The target is a DUF2505 domain-containing protein from Nocardioidaceae.

Target sequence: MKFSFSMSYDAAPDRVYAMLGEPEFREQVCAAGYAVRHNVSLTHSGTGMTVVMDQYLPTRGIPPVAAKFVGEELHIVQTEEWSGPEGASLDIAIPGKPGWVKGAITLAAAGSRTVETITGEVKINVPLVGGKLEKMIEQVIEAAMRNEERVGHSWLDGDR

Starting minibinder sequence: EEEEEEEERERERVRLMIHVLQRILNAAETSPGEEVLEEHKRLIDIVLDTEDSEAIERFFARLR

Predicted structure:
Amino acid sequence: MKFSFSMSYDAAPDRVYAMLGEPEFREQVCAAGYAVRHNVSLTHSGTGMTVVMDQYLPTRGIPPVAAKFVGEELHIVQTEEWSGPEGASLDIAIPGKPGWVKGAITLAAAGSRTVETITGEVKINVPLVGGKLEKMIEQVIEAAMRNEERVGHSWLDGDR
Amino acid sequence: EEEEEEEERERERVRLMIHVLQRILNAAETSPGEEVLEEHKRLIDIVLDTEDSEAIERFFARLR
């Protein structure tokens, strides 16, 4: 299943890229998201960078009647490879599970603002329900992006 | 306050999706039987087709 989502920031692309290159920003995104445990590794190289976010997502917060089926955490690893400030490759792995998410990130000026676009594909190799799982994962990805956008707005407004 | 309640409802829905994903992906490792697969399809359909957390709660209440 293919997807495309966009985030908009009231800042020039250089400021947005600088924000994305701050480990503290990545930590704040994970903390404000759904992860109960996370690890951010960010390495600058030339004008590019490599970002790895290792996140463990809890099953808590579900309706009380379903709470008795609380299982293990969902483990995900998000890797971004930025060759420079204009974009990156994106990989979201679910270790040990039959699927993958692969895509690209772009930063583009829109007048005085920046649009960050994430495009990609979700593939889940589970019989009968794989396509439905892909659709569900797409919605989780969008929710995570809306969370990142909100944190980014606050960061760029000076809330650190 | 109404805005905060809507945000919390959406966060709850996302947490439910994460739970369903974890349950089904874990079960896929053991080649679940037909009855389990139908339950998974039903859970996914309800989560995908319903944006109302109260409707989801009513469905889970009936599973008792």

All structures and effects described here came from computational prediction, and none was confirmed by experiment.

## Round 1: positions 21, 25 and 57

L21N+L25F+E57P was predicted to destabilize the complex severely. In the binder's first helix, L21 had rested against target M136 and I137, and L25 against target I94 and K97. E57, in the third helix, had met target P63. The mutant could not be placed reliably, so any explanation is an inference: asparagine is polar for such a greasy site, phenylalanine is bulkier, and proline disrupts helices.

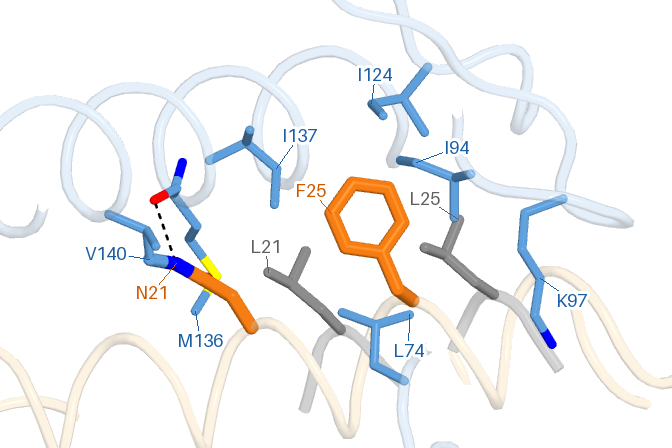
L21N and L25F near target I94, K97, M136 and I137, with old side chains in gray, new ones in orange and target residues in blue. In every panel, a dashed line is a polar contact in that particular model; the text goes by what most predictions agree on, which may be fewer bonds.

## Round 2: positions 16 and 17

L16A+M17W scored below the starting design. Binder L16 had touched I62 in a target loop, while M17 had lain along the target helix bearing M136, Q139 and V140. The new binding arrangement was uncertain. Alanine may have given up useful surface, or rigid tryptophan may not have fitted where flexible methionine did.

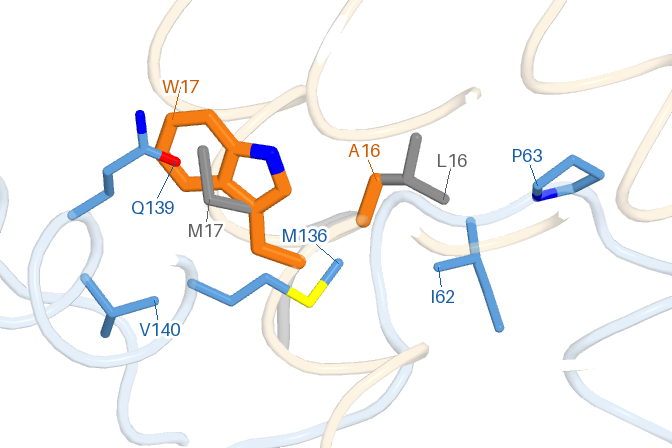
L16A and M17W beside target I62, M136, Q139 and V140.

## Round 3: positions 28, 37 and 56

A28G+L37F+I56A was expected to hurt. Glycine removed the methyl group with which binder A28 had reached target V126, and it also tends to loosen helices. F37, in the second helix, kept the leucine's contact with target L128, and position 56 had no lasting contact either way. The first helix also lost touch with target E72, L74 and I94, suggesting a poorer overall fit.

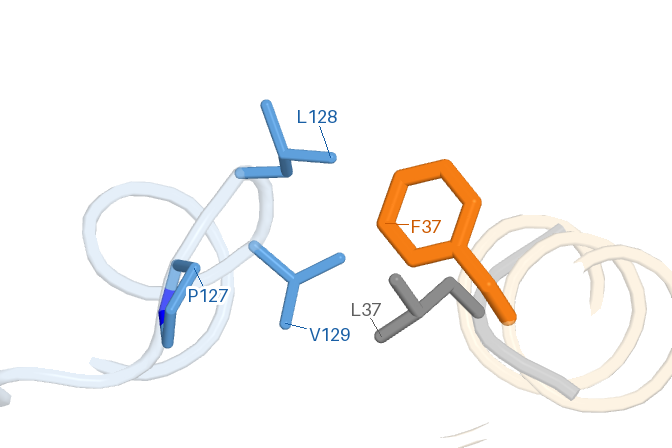
L37F beside target P127, L128 and V129.

## Round 4: positions 17 and 18

M17Q+I18F made the design less likely to bind, by the model. Binder I18 had nestled among target Y34, L57 and L74, and M17 had covered target M136 and V140. No dependable structure emerged, but a polar amide and a large ring may each be a poor match for these nonpolar sites.

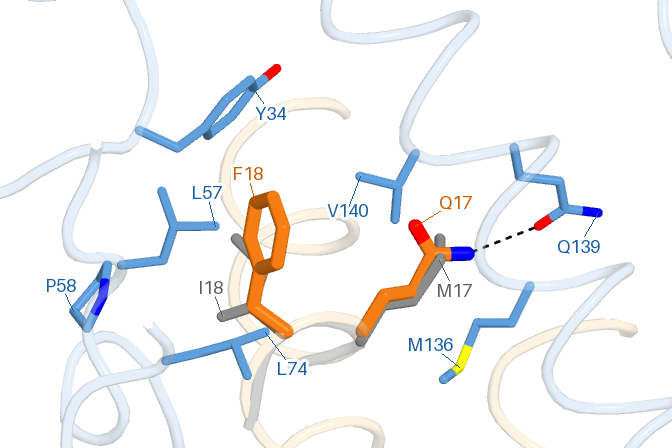
M17Q and I18F among target Y34, L57, L74, M136 and V140.

## Round 5: positions 20 and 41

V20W+K41L was predicted to be harmful. Binder V20 had sat against target M136, which the much larger tryptophan only grazed. L41 kept the lysine's contact with target V129 and added K132. Elsewhere, binder Q22 lost its hydrogen bond to the backbone of target E72, and F60 left target V65 and A66, so the bulky ring may have shifted the binder.

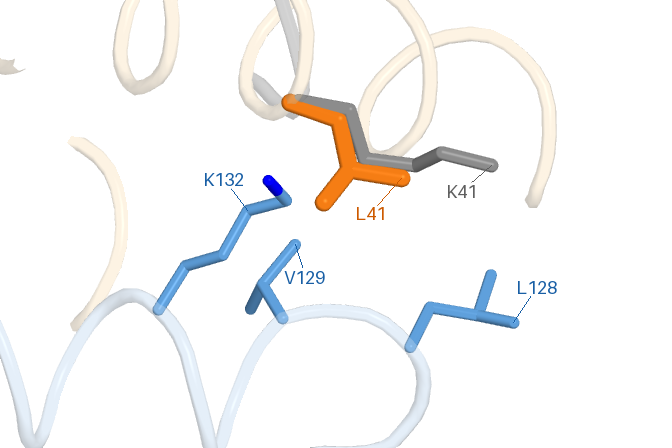
K41L beside target L128, V129 and K132.

## Round 6: positions 21 and 60

L21I+F60V was predicted to stabilize the complex and became the best design so far. Binder I21 retained target M136 and I137 and added L133, which binder L25 now reached too. In the third helix, the smaller V60 traded target V65 and A66 for I62. Closer nonpolar packing may have outweighed a lost hydrogen bond between binder R13 and target Q139, though neither mutation was tested alone.

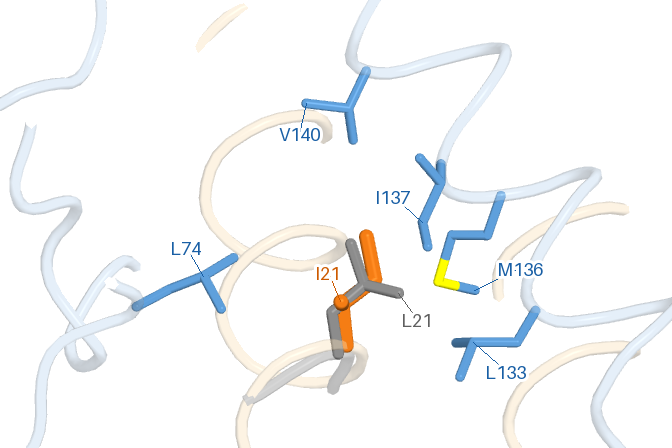
L21I among target L74, L133, M136 and I137.

## Round 7: positions 12 and 48

E12P+L48A scored far below the best design so far. Binder L48 had leaned on target K135 and M136, which alanine was too short to reach. E12 had only brushed target G61, but proline probably distorted the first helix: nearby binder R15 and L16 lost their contacts with target Y34 and I62, respectively.

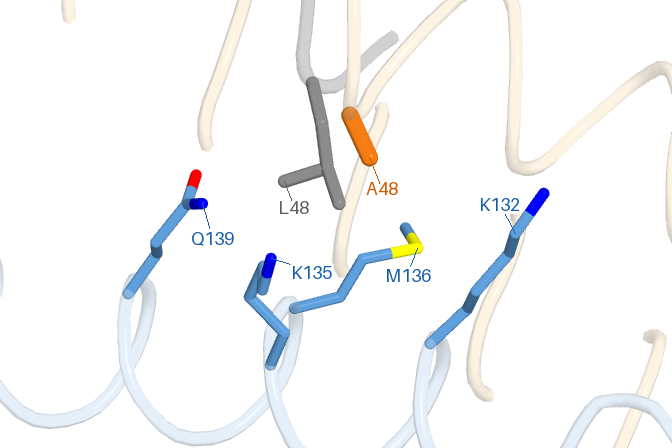
L48A facing target K132, K135 and M136.

## Round 8: positions 13 and 28

R13K+A28D was expected to hurt. Binder R13 had been only marginally in touch with target Q139, so lysine gave up little. Aspartate lost the contact between binder A28 and target V126, plausibly because a charged group is costly to bury beside a nonpolar loop.

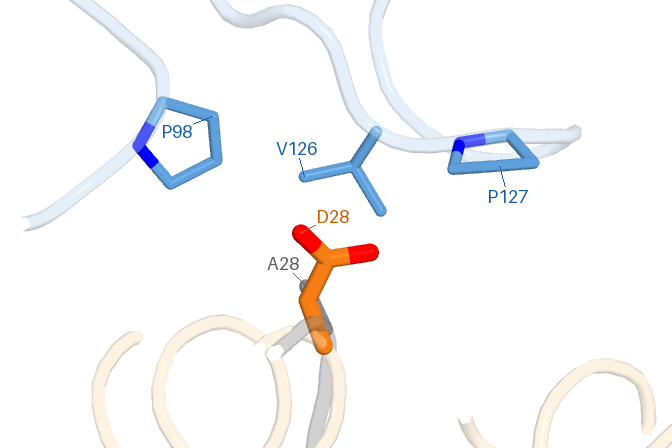
A28D near target P98, V126 and P127.

## Round 9: positions 19, 24 and 38

H19L+I24T+E38R made binding more likely, by the model, and all three mutations were carried forward. Binder L19 kept the histidine's contacts with target I62 and F69 and exchanged T59 for P58, a nonpolar setting that should suit leucine. T24 held on to target L133 and added V129. R38, like the glutamate before it, merely skimmed target L128. Binder R15 also gained a hydrogen bond to the backbone of target R60. The benefit could not be assigned to any one mutation.

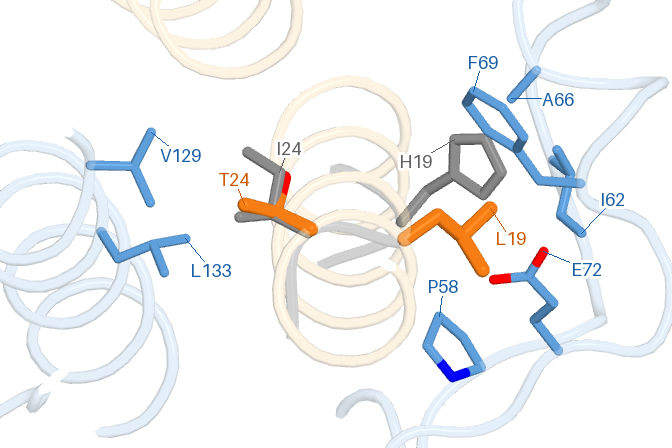
H19L and I24T with target P58, I62, F69, V129 and L133.

## Round 10: positions 24 and 28

T24V+A28Y was predicted to destabilize the complex. Binder V24 kept target L133 but lost V129. Y28 spread beyond the alanine's partner, target V126, to P98 and P127, while binder L25 and L48 lost target L133 and K135, respectively. The ring may have gained its contacts by displacing the binder. Glycine, aspartate and tyrosine at position 28 had now all appeared in weaker-scoring designs, hinting that alanine fitted well.

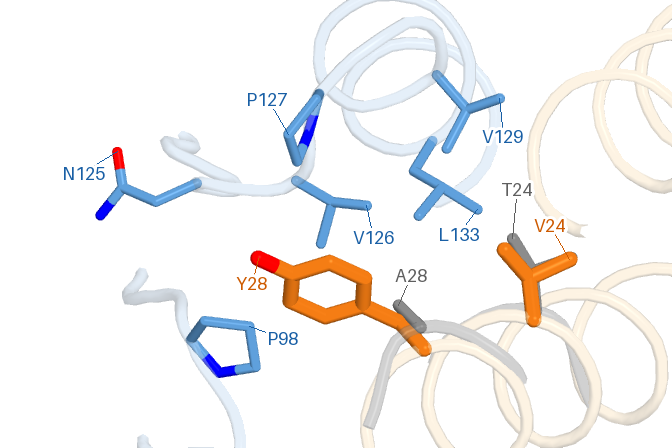
T24V and A28Y with target P98, V126, P127, V129 and L133.

## Round 11: positions 23 and 37

R23Q+L37Y was predicted to be very harmful. Q23 preserved the arginine's contact with target F69 and removed a positive charge near target K68. Y37 added target V126 to the leucine's partners, P127, L128 and V129. These local changes looked favorable and did not explain the result, although binder R15 and Q22 lost hydrogen bonds to the backbone of target R60 and E73, respectively.

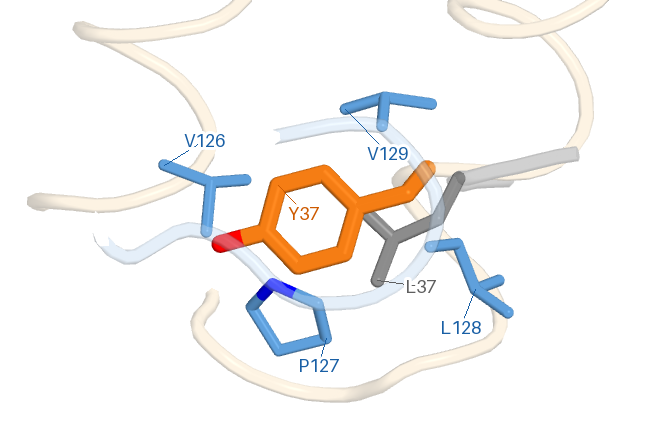
L37Y against target V126, P127, L128 and V129.

## Round 12: positions 1 and 15

E1G+R15L was expected to help, and this became the best design so far. Position 1, at the binder's tip, made no lasting contact before or after. L15 kept the arginine's packing against target Y34, P58 and G61 while giving up hydrogen bonds to the backbone of R60 and G61. Binder L16 moved onto target A66 and F69, and binder R11 no longer sat close to the like-charged target R150. A compact nonpolar side chain may suit the surface of Y34 and P58 better than a long charged one.

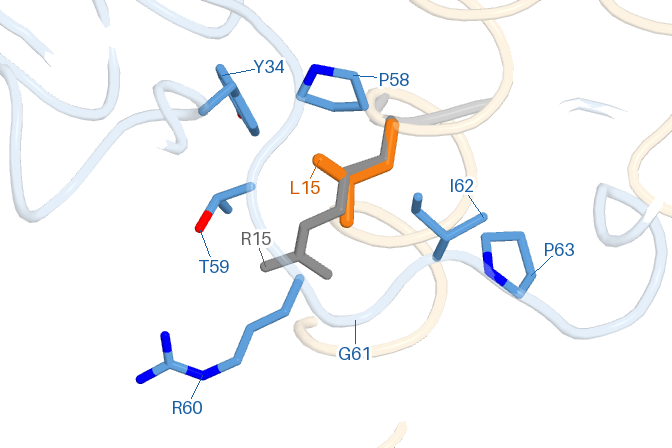
R15L beside target Y34, P58, R60 and G61.

## Round 13: positions 14 and 41

V14I+K41A was predicted to be harmless but brought no gain, and was not kept. The slightly larger I14 added target V140 to the valine's contacts with Y34 and A143. A41 lost target V129 but still touched K132. Either both changes mattered little or they offset each other.

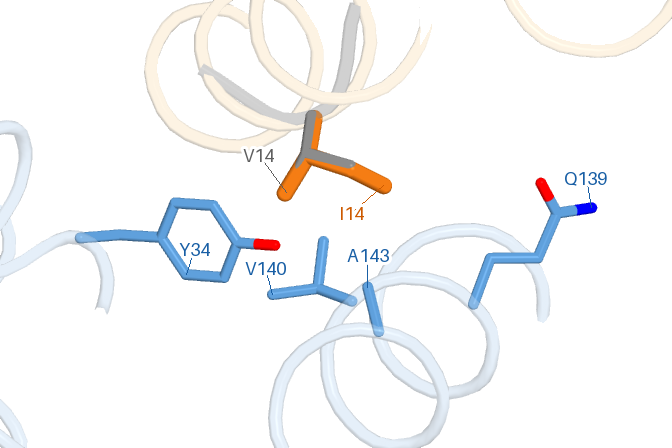
V14I among target Y34, V140 and A143.

## Round 14: positions 13, 20 and 41

R13K+V20I+K41A scored about level with the best design so far, which stayed in place. Binder I20 met target M136 as valine had, K13 lost a faint contact with target Q139, and A41 again kept only target K132. The apparent tolerance of R13K suggested that A28D had been the larger problem in round 8.

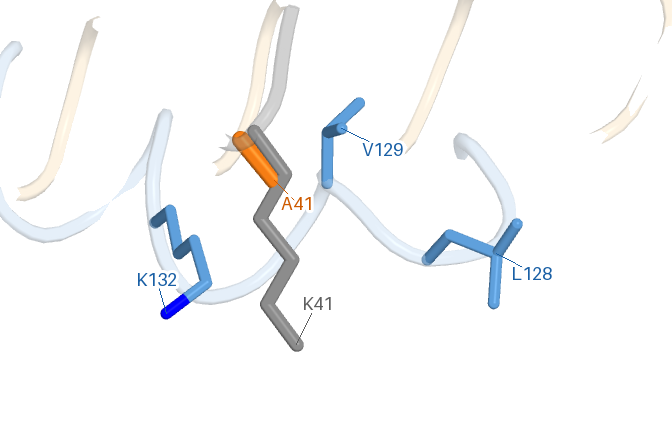
K41A near target L128, V129 and K132.

## Round 15: positions 15 and 57

L15R+E57L made the design less likely to bind, by the model. Where binder L15 had fitted against target Y34, P58 and G61, the restored arginine only grazed Y34, R60 and G61. Binder L16 lost target A66 and F69, and R11 again approached target R150, reversing changes seen in round 12. L57 kept target V65 and added P63, evidently without rescuing the design.

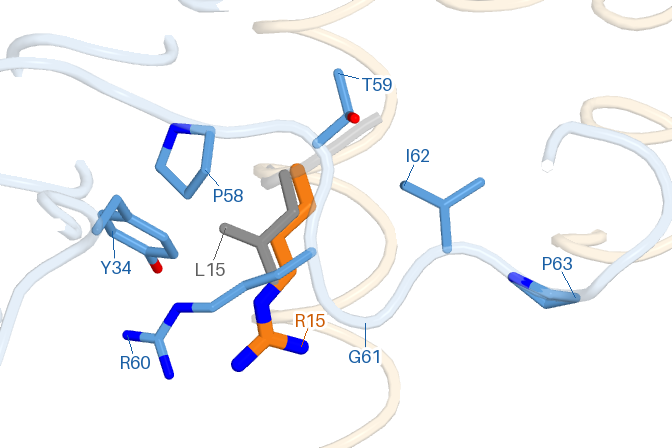
L15R beside target Y34, P58, R60 and G61.

## Round 16: positions 11 and 56

R11P+I56E was predicted to destabilize the complex greatly. Binder R11 had lain against target Y34 and hydrogen-bonded to the backbone of A32 and G33. Proline did neither and probably disturbed the helix, since binder E12, L15 and L16 also lost contacts. Position 56 remained peripheral, with glutamate just brushing target P63 and V65, though the new charge could have affected the binder's own fold.

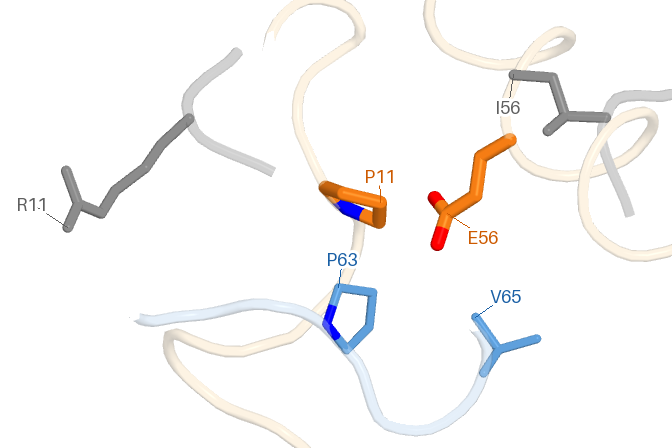
R11P and I56E with target P63 and V65, shown with the old binder overlaid on the new pose.

## Round 17: positions 26 and 60

N26Q+V60F left predicted binding essentially unchanged and was not adopted. Binder N26 had hydrogen-bonded to target E72 and K97, whereas the longer glutamine made only glancing contact with E72. F60 kept target F69, gained V65 and A66, and lost the valine's packing and backbone hydrogen bond with K68. Gains and losses may have balanced.

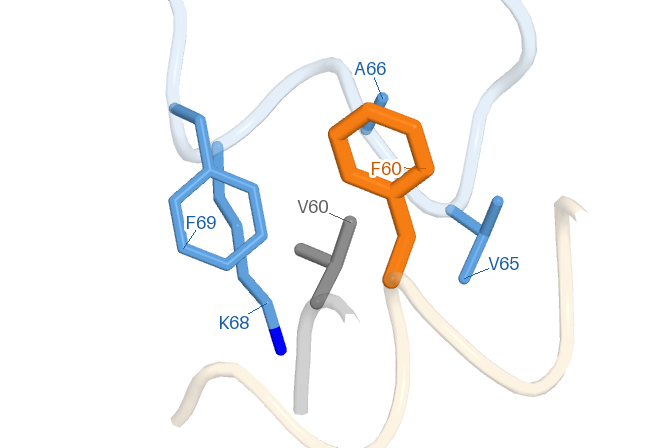
V60F among target V65, A66, K68 and F69.

## Round 18: positions 12, 15 and 24

E12R+L15R+T24I scored below the best design so far. Binder R12 had a weaker hold on target P63 than glutamate had, R15 kept only target Y34, and I24 retained target L133 but lost V129. As in round 15, arginine at position 15 coincided with binder L16 leaving target A66 and F69, strengthening the case for leucine there.

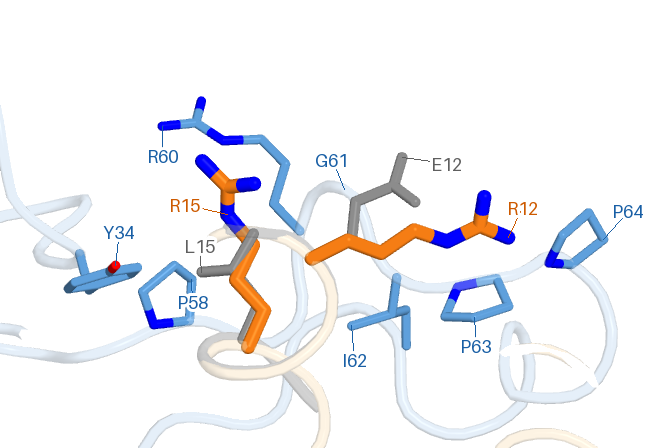
E12R and L15R near target Y34, P58, G61 and P63.

## What the predictions favor

The best design overall came from round 12 and carried E1G+R15L+H19L+L21I+I24T+E38R+F60V. It scored far above the start, with a confidently modelled interface.

Final minibinder sequence: GEEEEEEERERERVLLMILVIQRTLNAAETSPGEEVLREHKRLIDIVLDTEDSEAIERFVARLR

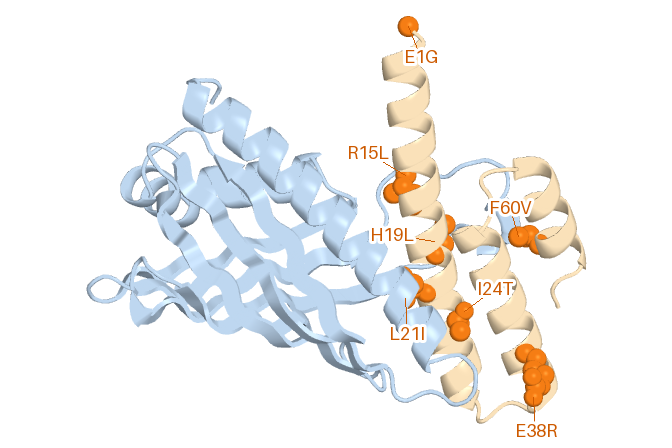
The final complex, with the target in pale blue, the binder in pale orange and the side chains that differ from the start as orange spheres.

The predictions favor a first helix with a face of medium-sized nonpolar side chains. Binder V14, L15, L16, I18 and L19 covered target Y34, P58, I62, F69 and L74, while M17, V20 and I21 met the target helix around M136. Small residues suited the target's V126 to V129 loop, with alanine at binder position 28 and threonine at 24. From the second helix, L37 met target L128, and I44, V47 and L48 surrounded target M136.

Polar contacts bordered this core: binder R11 with the backbone of target A32 and G33, Q22 with the backbone of target E73, and salt bridges from binder E29 and D45 to target K97 and K132. Binder positions 13, 41 and 60 appeared more forgiving.

Since mutations were always tested in combination, individual preferences remain inferences. The predictions argue against prolines in the helices, polar residues at 17 or 21, arginine at 15, and shortening L16 or L48. They also disfavor new aromatic rings at 17, 18, 20, 25, 28 or 37, even where the ring adds contacts.